# Nanobody variants against a dATP/dGTP diphosphohydrolase N-terminal domain

The target was the dATP/dGTP diphosphohydrolase N-terminal domain-containing protein from candidate division WWE3 bacterium.

Target sequence: MTLDDVLALKERHAETWRDQPESYWCARLMQEVGELASALVGDHEHSSDWELAQIASIALNWLELRGDIREVREAKAEDDPR

Starting nanobody (both chains numbered sequentially): EVQLVESGGGLVQPGGSLRLSCTTSTSLSRFALMGWYRQAPGKQRELVASIFSSGYTHYADSMKGRFTISRDNARNTVFLEMNNLTTEDTAVYYCNAITRATGYRADTYWGQGTQVTVSS

Computed backbone of the complex, before any changes:
Amino acid sequence: MTLDDVLALKERHAETWRDQPESYWCARLMQEVGELASALVGDHEHSSDWELAQIASIALNWLELRGDIREVREAKAEDDPR
Amino acid sequence: EVQLVESGGGLVQPGGSLRLSCTTSTSLSRFALMGWYRQAPGKQRELVASIFSSGYTHYADSMKGRFTISRDNARNTVFLEMNNLTTEDTAVYYCNAITRATGYRADTYWGQGTQVTVSS
């Protein structure tokens, strides 16, 4: 699992959950933490790396939704940024 | 610029097998994540399988080890091998690719889809 992999997951979640409110992102984060816990206690079909990557992706999208991750071009994100 | 073309769909009997191919117009090294989705009539499109540039794979629980995703970098092709097919697997299958990010931004591309029909 590389940083490129996590950033690709971030894009996938952004596409899939476009227009969802902050509360939806919070709920999905809690869901993935539960999946991570299951993986760590040995009750899993998936690796903990997958669950951690999901968590990181959701957190990055959530920060972006709040305007807390910035690029140079985000100075005009108040209006429709697309 | 980037094009994804699916092939390998068709009619197959229950219990049969098919291998879908997704050929890209550019090197697979450009993509961090590729995957297969499917959409049955009247249903939402659902993720089937994912393959990362690192080689890591992930499958939806409903596939139950019947499907295998793989890639051939020399041929710019990602495969979905489907075994033990049932009528519930009838759908249009779509290839999807997501580029490596630049400045936290990545681009998503979709193929046009290939029909898989499982019927006696």

All structures and binding effects were computed from modelled interfaces rather than measured.

## 1. S50R + Y56F + R105Y

This variant was predicted to weaken binding greatly, so the starting design remained the parent sequence. Binder Ser50 had hydrogen-bonded to target Arg12, binder Tyr56 had rested against target Met1 and Trp50, and binder Arg105 had been peripheral. No reliable pose emerged, although an arginine at position 50 might have crowded and repelled target Arg12.

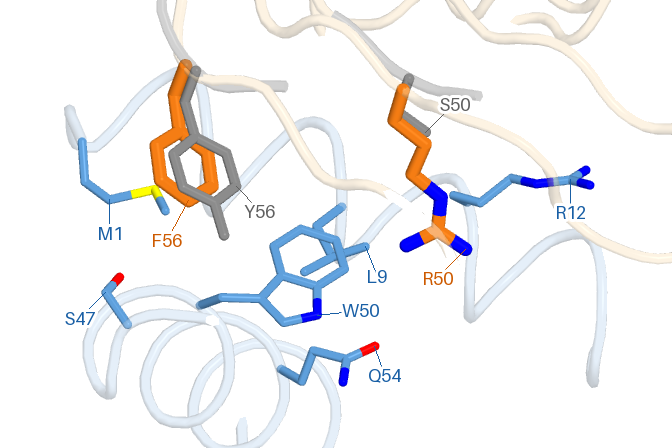
Y56F and S50R near target Met1, Arg12, Ser47 and Trp50, with old side chains gray, new ones orange and target residues blue. Each close-up shows one of several predicted models, with close polar atoms joined by dashes; a bond that most other predictions lack is treated as absent in the text.

## 2. T102I + Y104L

Predicted binding was stronger, and this variant became the parent sequence. In CDR3, Tyr104 had lain against target Leu7, whereas Leu104 packed against target Ile69 and Glu71. Binder Ile102 grazed target Glu71, where threonine had made no lasting contact, and binder Lys64 gained a salt bridge to target Glu45. A nonpolar fit beside Ile69 plausibly helped, but neither substitution was tested alone.

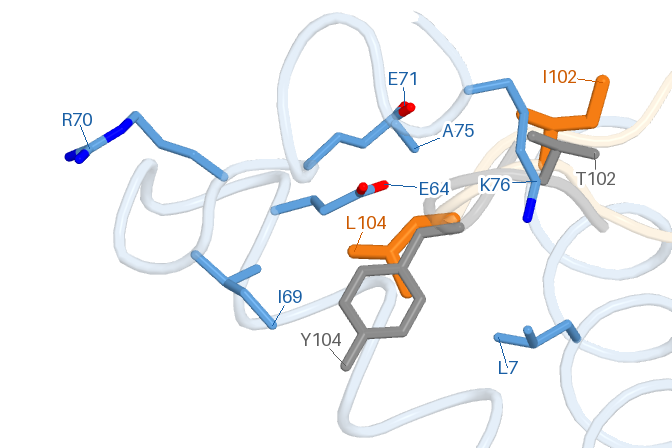
Y104L and T102I near target Leu7, Ile69 and Glu71.

## 3. Y59N + L104N

The pair was predicted to be harmless but no improvement, and was not kept. Binder Tyr59 had only brushed target His46, and neither asparagine held a steady contact. The packing of binder Leu104 disappeared, as did several contacts elsewhere, while binder Tyr56 gained target Asp49. The contacts did not explain why these losses cost so little.

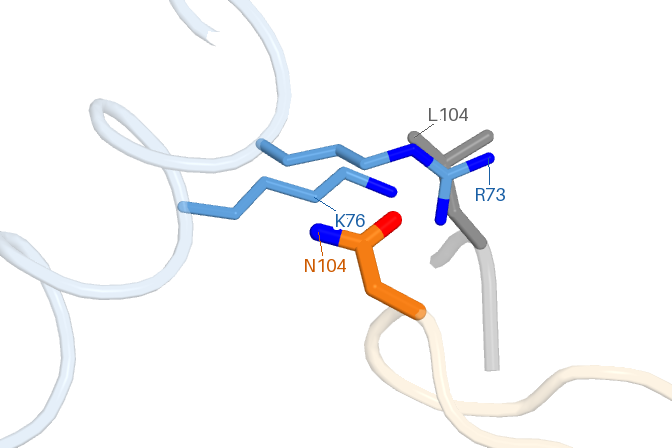
L104N near target Arg73 and Lys76, with the old binder overlaid on the new pose.

## 4. Y59L + I98L

This variant was level with the parent sequence by the score and was set aside. Binder Leu98 covered target Ala8, Glu11 and Arg12 as isoleucine had, suggesting that either aliphatic shape suited this helical surface. Binder Leu59 made no persistent contact. The pose shifted, losing some packing against target Asp4, Leu7 and Trp50.

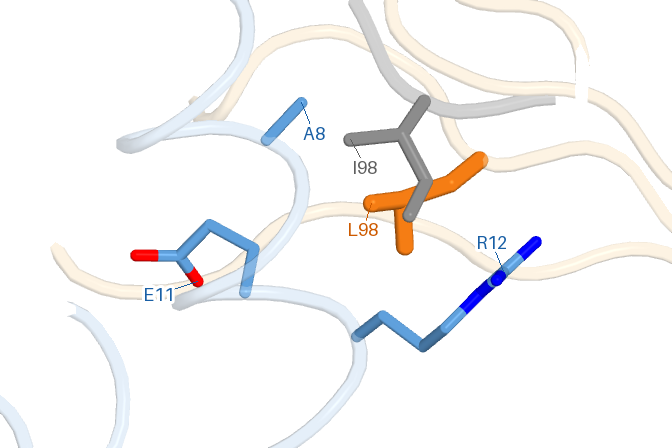
I98L beside target Ala8, Glu11 and Arg12.

## 5. F52H + A106N

These substitutions were predicted to be very harmful and were discarded. Binder Phe52 in CDR2 had packed against target Asp5, Leu9 and Trp50, and binder Ala106 against target Glu11. The variant could not be placed with confidence. Both changes added polarity at packing positions, and histidine may have been a poor partner for the hydrophobic Leu9 and Trp50.

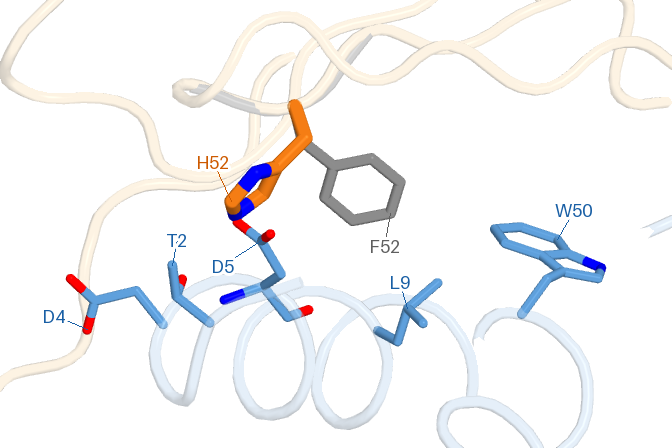
F52H near target Asp5, Leu9 and Trp50, with the variant overlaid on the earlier pose.

## 6. Y59F + I102W + R105I

The variant was inferior by the score and was not retained. Binder Trp102 reached target Lys76, while binder Phe59 had no stable contact. At binder position 105, isoleucine packed against target Glu71 and Arg73 but gave up arginine's salt bridge to Glu71. The bridge from binder Lys64 also vanished, and the added packing may not have repaid these losses.

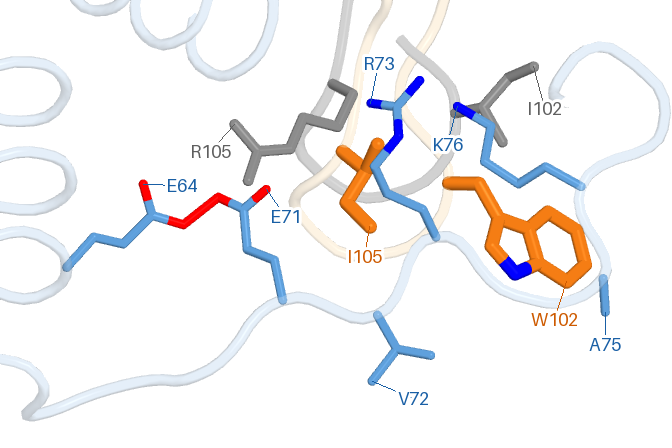
R105I and I102W near target Glu71, Arg73 and Lys76.

## 7. I102H + A106R

Predicted binding was weaker, leaving the parent sequence unchanged. Binder His102 lost isoleucine's light touch on target Glu71. Binder Arg106 spread across target Leu7, Ala8 and Glu11 without forming a salt bridge. Packing against target Asp4 and Leu9 was lost elsewhere, perhaps because the longer side chain disturbed a close fit.

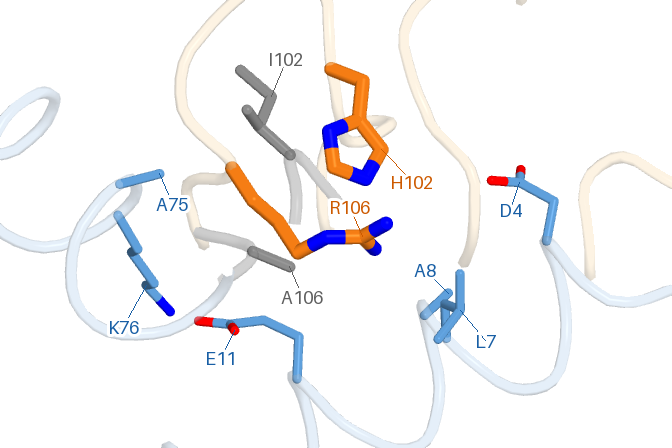
A106R and I102H, shown with target Leu7, Ala8, Glu11 and Lys76.

## 8. A101Y + A106R + T108R

This combination was far inferior by the score and was dropped. Binder Ala101 and Ala106 had sat against target Leu7 and Glu11, respectively, and binder Thr108 had hydrogen-bonded to Glu11 and touched target Glu15. No dependable pose was found. Three larger side chains may have left CDR3 too little room against the helix.

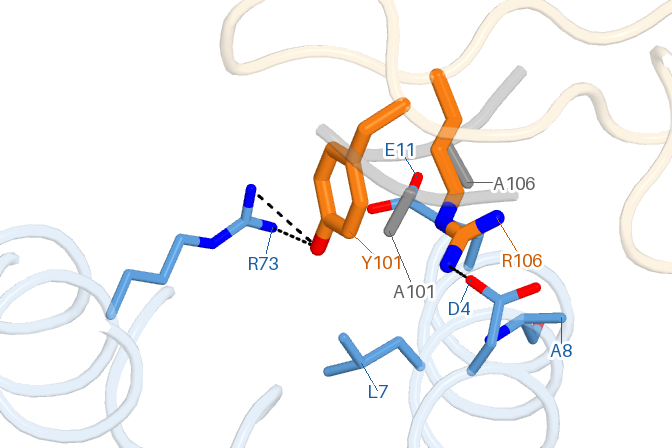
A101Y and A106R near target Leu7, Ala8 and Glu11.

## 9. L33D + S50D

The two aspartates were predicted to weaken binding and were not carried forward. Both formed salt bridges to target Arg12, replacing the packing of binder Leu33 on target Ala8 and Arg12 and the hydrogen bond from binder Ser50. Other contacts rearranged, with gains and losses. Stripping water from two neighboring carboxylates may have cost more than the bridges returned.

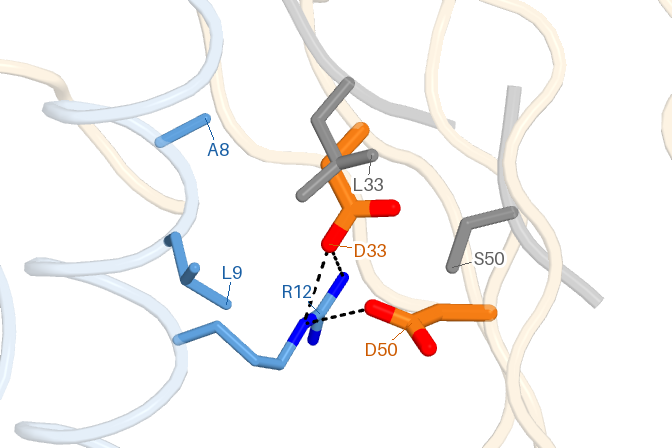
L33D and S50D near target Ala8, Leu9 and Arg12.

## 10. I102W + T108R

This pair was predicted to be harmful, and the parent sequence stood. Binder Trp102 merely skimmed target Glu71, as isoleucine had. Binder Arg108 replaced threonine's hydrogen bond with salt bridges to target Glu11 and Glu15, but also approached target Arg18. Repulsion there may have offset the bridges, although the tryptophan could also have contributed.

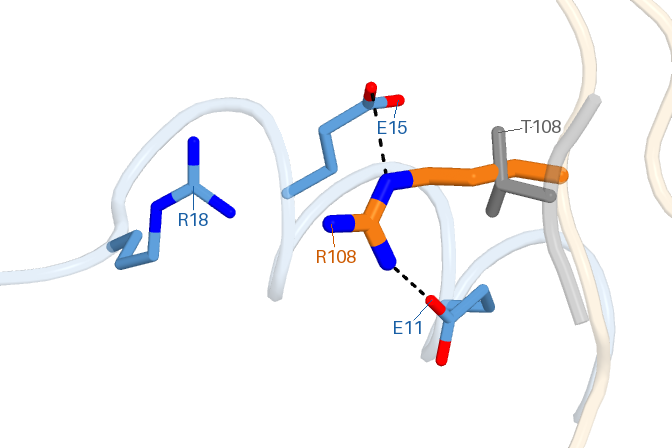
T108R beside target Glu11, Glu15 and Arg18.

## 11. H58F + L104Q

Predicted binding was much weaker, and neither substitution was kept. Binder His58 had packed against and hydrogen-bonded to target His46 and Trp50, bonds that a phenylalanine side chain cannot make. Glutamine brought a polar group to binder position 104, which had faced target Ile69. Without a trustworthy pose, the cause remained uncertain, especially as asparagine there had been tolerated in variant 3.

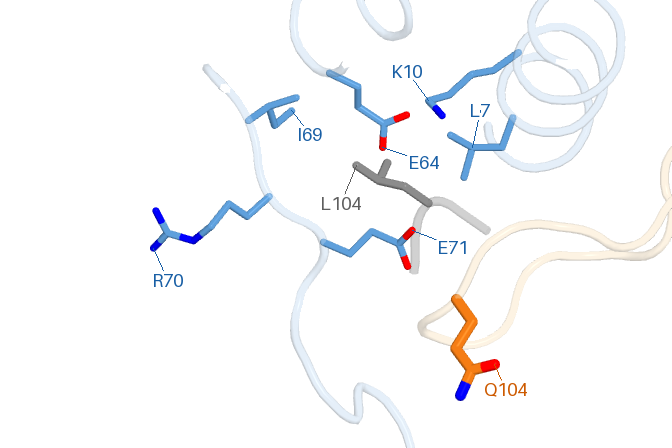
L104Q near target Leu7, Ile69 and Glu71, with the variant overlaid on the earlier pose.

## 12. H58N + I98N

The variant was inferior by the score and was discarded. Its binding geometry was too uncertain to assign new contacts. Asparagine offered less surface than binder His58 had presented to target Trp50. It also lacked the nonpolar character that both isoleucine and leucine at binder position 98 had brought to target Ala8, Glu11 and Arg12. Either loss could have mattered.

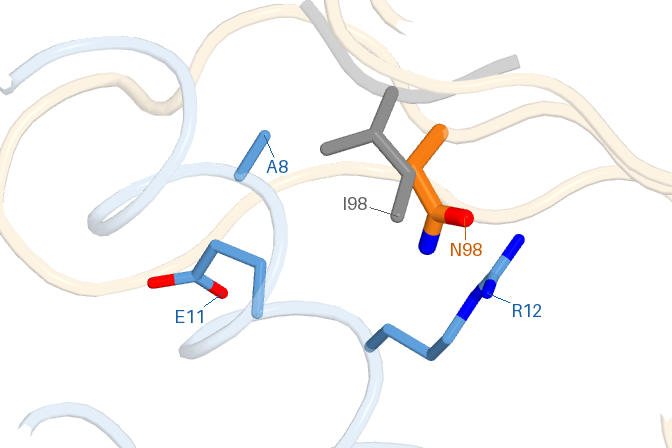
I98N beside target Ala8, Glu11 and Arg12.

## 13. Y56F + L104N

These substitutions were predicted to weaken binding and were not adopted. Binder Phe56 still packed against target Met1 and Trp50 but lost tyrosine's hydrogen bond to target Ser47. Binder Asn104 again made no steady contact. Because L104N had been tolerated alongside Y59N, the missing hydroxyl was a plausible, though unproven, cause.

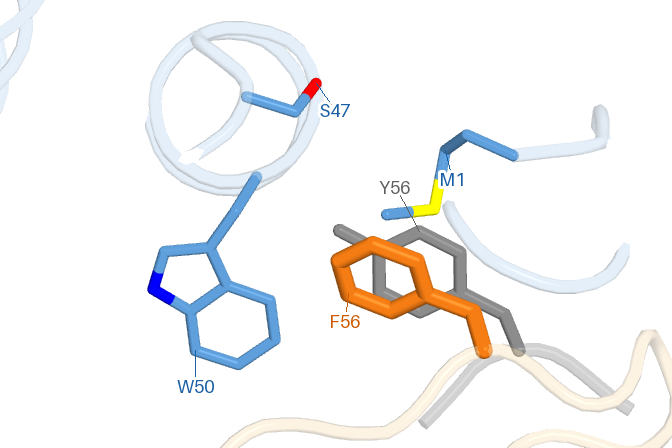
Y56F beside target Met1, Ser47 and Trp50.

## 14. F31I + T108S

This variant was superior by the score and became the parent sequence. Neither phenylalanine nor isoleucine at binder position 31, in CDR1, held a target contact. Binder Ser108 hydrogen-bonded to target Glu15, whereas threonine had bonded to target Glu11, and the salt bridge from binder Lys64 was lost. The contacts offered no clear explanation for the gain.

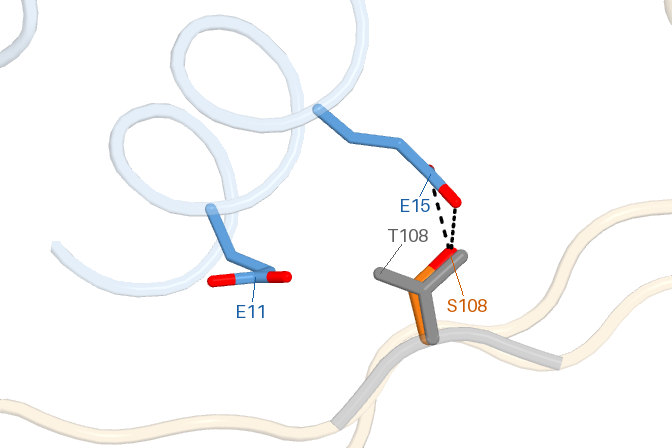
T108S beside target Glu11 and Glu15.

## 15. A32G + S53L + H58R

The three substitutions were together predicted to be helpful and entered the parent sequence. Binder Leu53, replacing a serine that had scarcely reached the target, packed against target Asp4 as binder position 32 gave up that contact. Binder Ser54 gained a backbone hydrogen bond to target Asp5. Binder Arg58 kept histidine's packing on target Trp50 but lost the hydrogen bond to it and the contact with target His46. Elsewhere, binder Arg105 lost its salt bridge. A closer CDR2 fit may have outweighed these losses, but no single substitution could be credited.

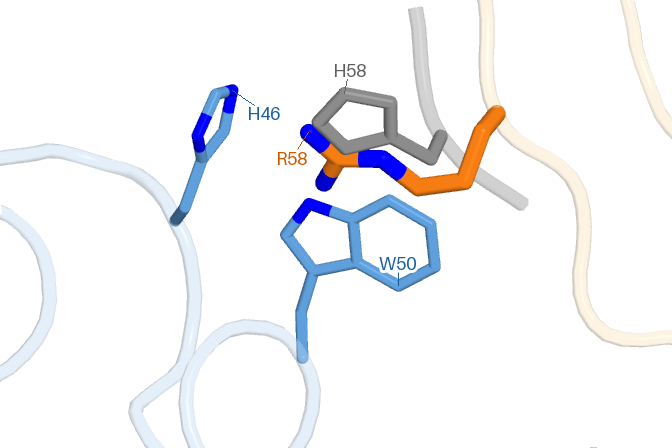
H58R beside target His46 and Trp50.

## 16. L53Y + S54D + L104R

Predicted binding was far weaker, and the variant was not kept. The nanobody adopted a different pose. Binder Tyr53 left target Asp4 for Arg12 and Trp50, and binder Asp54 exchanged serine's hydrogen bonds to target Asp5 for a salt bridge to Arg12. Binder position 104 moved from target Ile69 and Glu71 to backbone hydrogen bonds with Ser48 and Asp49. Repulsion between the new aspartate and target Asp5 may have disfavored the earlier pose.

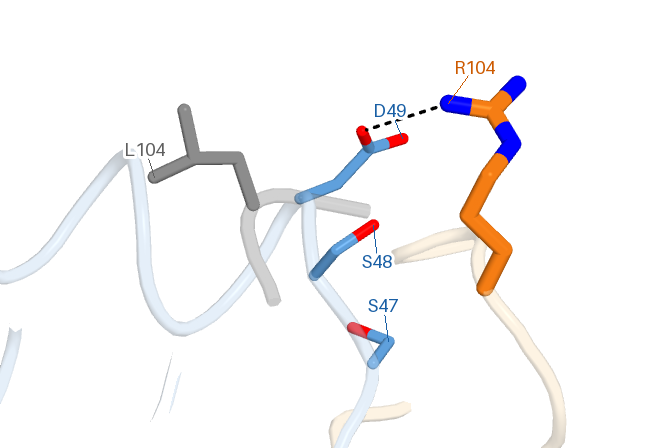
L104R near target Ser47, Ser48 and Asp49, with the old binder overlaid on the new pose.

## The resulting design

Variant 15 was the best overall, carrying F31I + A32G + S53L + H58R + T102I + Y104L + T108S. Its interface was modelled with confidence, and its predicted binding was much stronger than that of the starting design.

Final sequence: EVQLVESGGGLVQPGGSLRLSCTTSTSLSRIGLMGWYRQAPGKQRELVASIFLSGYTRYADSMKGRFTISRDNARNTVFLEMNNLTTEDTAVYYCNAITRAIGLRADSYWGQGTQVTVSS

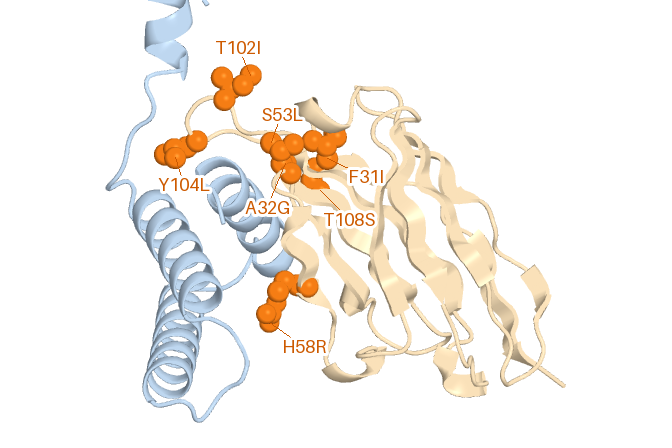
The final complex, with the target pale blue, the binder pale orange and side chains differing from the start as orange spheres.

## What the predictions favored

The predictions favored nonpolar packing and neutral hydrogen bonds along the target's N-terminal helix, although every substitution was assessed in combination with others. Target Arg12 was best served by packing from binder Leu33, Leu47 and an aliphatic residue at 98, with hydrogen bonds from binder Tyr37 and Ser50. Around target Trp50, the preferred binder residues were aromatic Phe52 and Tyr56, together with Arg58. Target Asp4 was met by binder Leu53 and a salt bridge from Arg100, and target Asp5 by binder Ser54.

In CDR3, small side chains were favored at 101, 106 and 108, facing target Leu7, Glu11 and Glu15, respectively. Binder Leu104 suited target Ile69 and Glu71, though it was not always indispensable, and binder position 59 appeared permissive.

The predictions argued against enlarging those small CDR3 residues, placing aromatic rings at binder position 102, or making binder positions 33, 52 and 98 polar. They also discouraged adding charges simply to complement the target, since every variant whose substitutions formed new salt bridges to target Arg12, Glu11 or Glu15 was predicted to bind more weakly.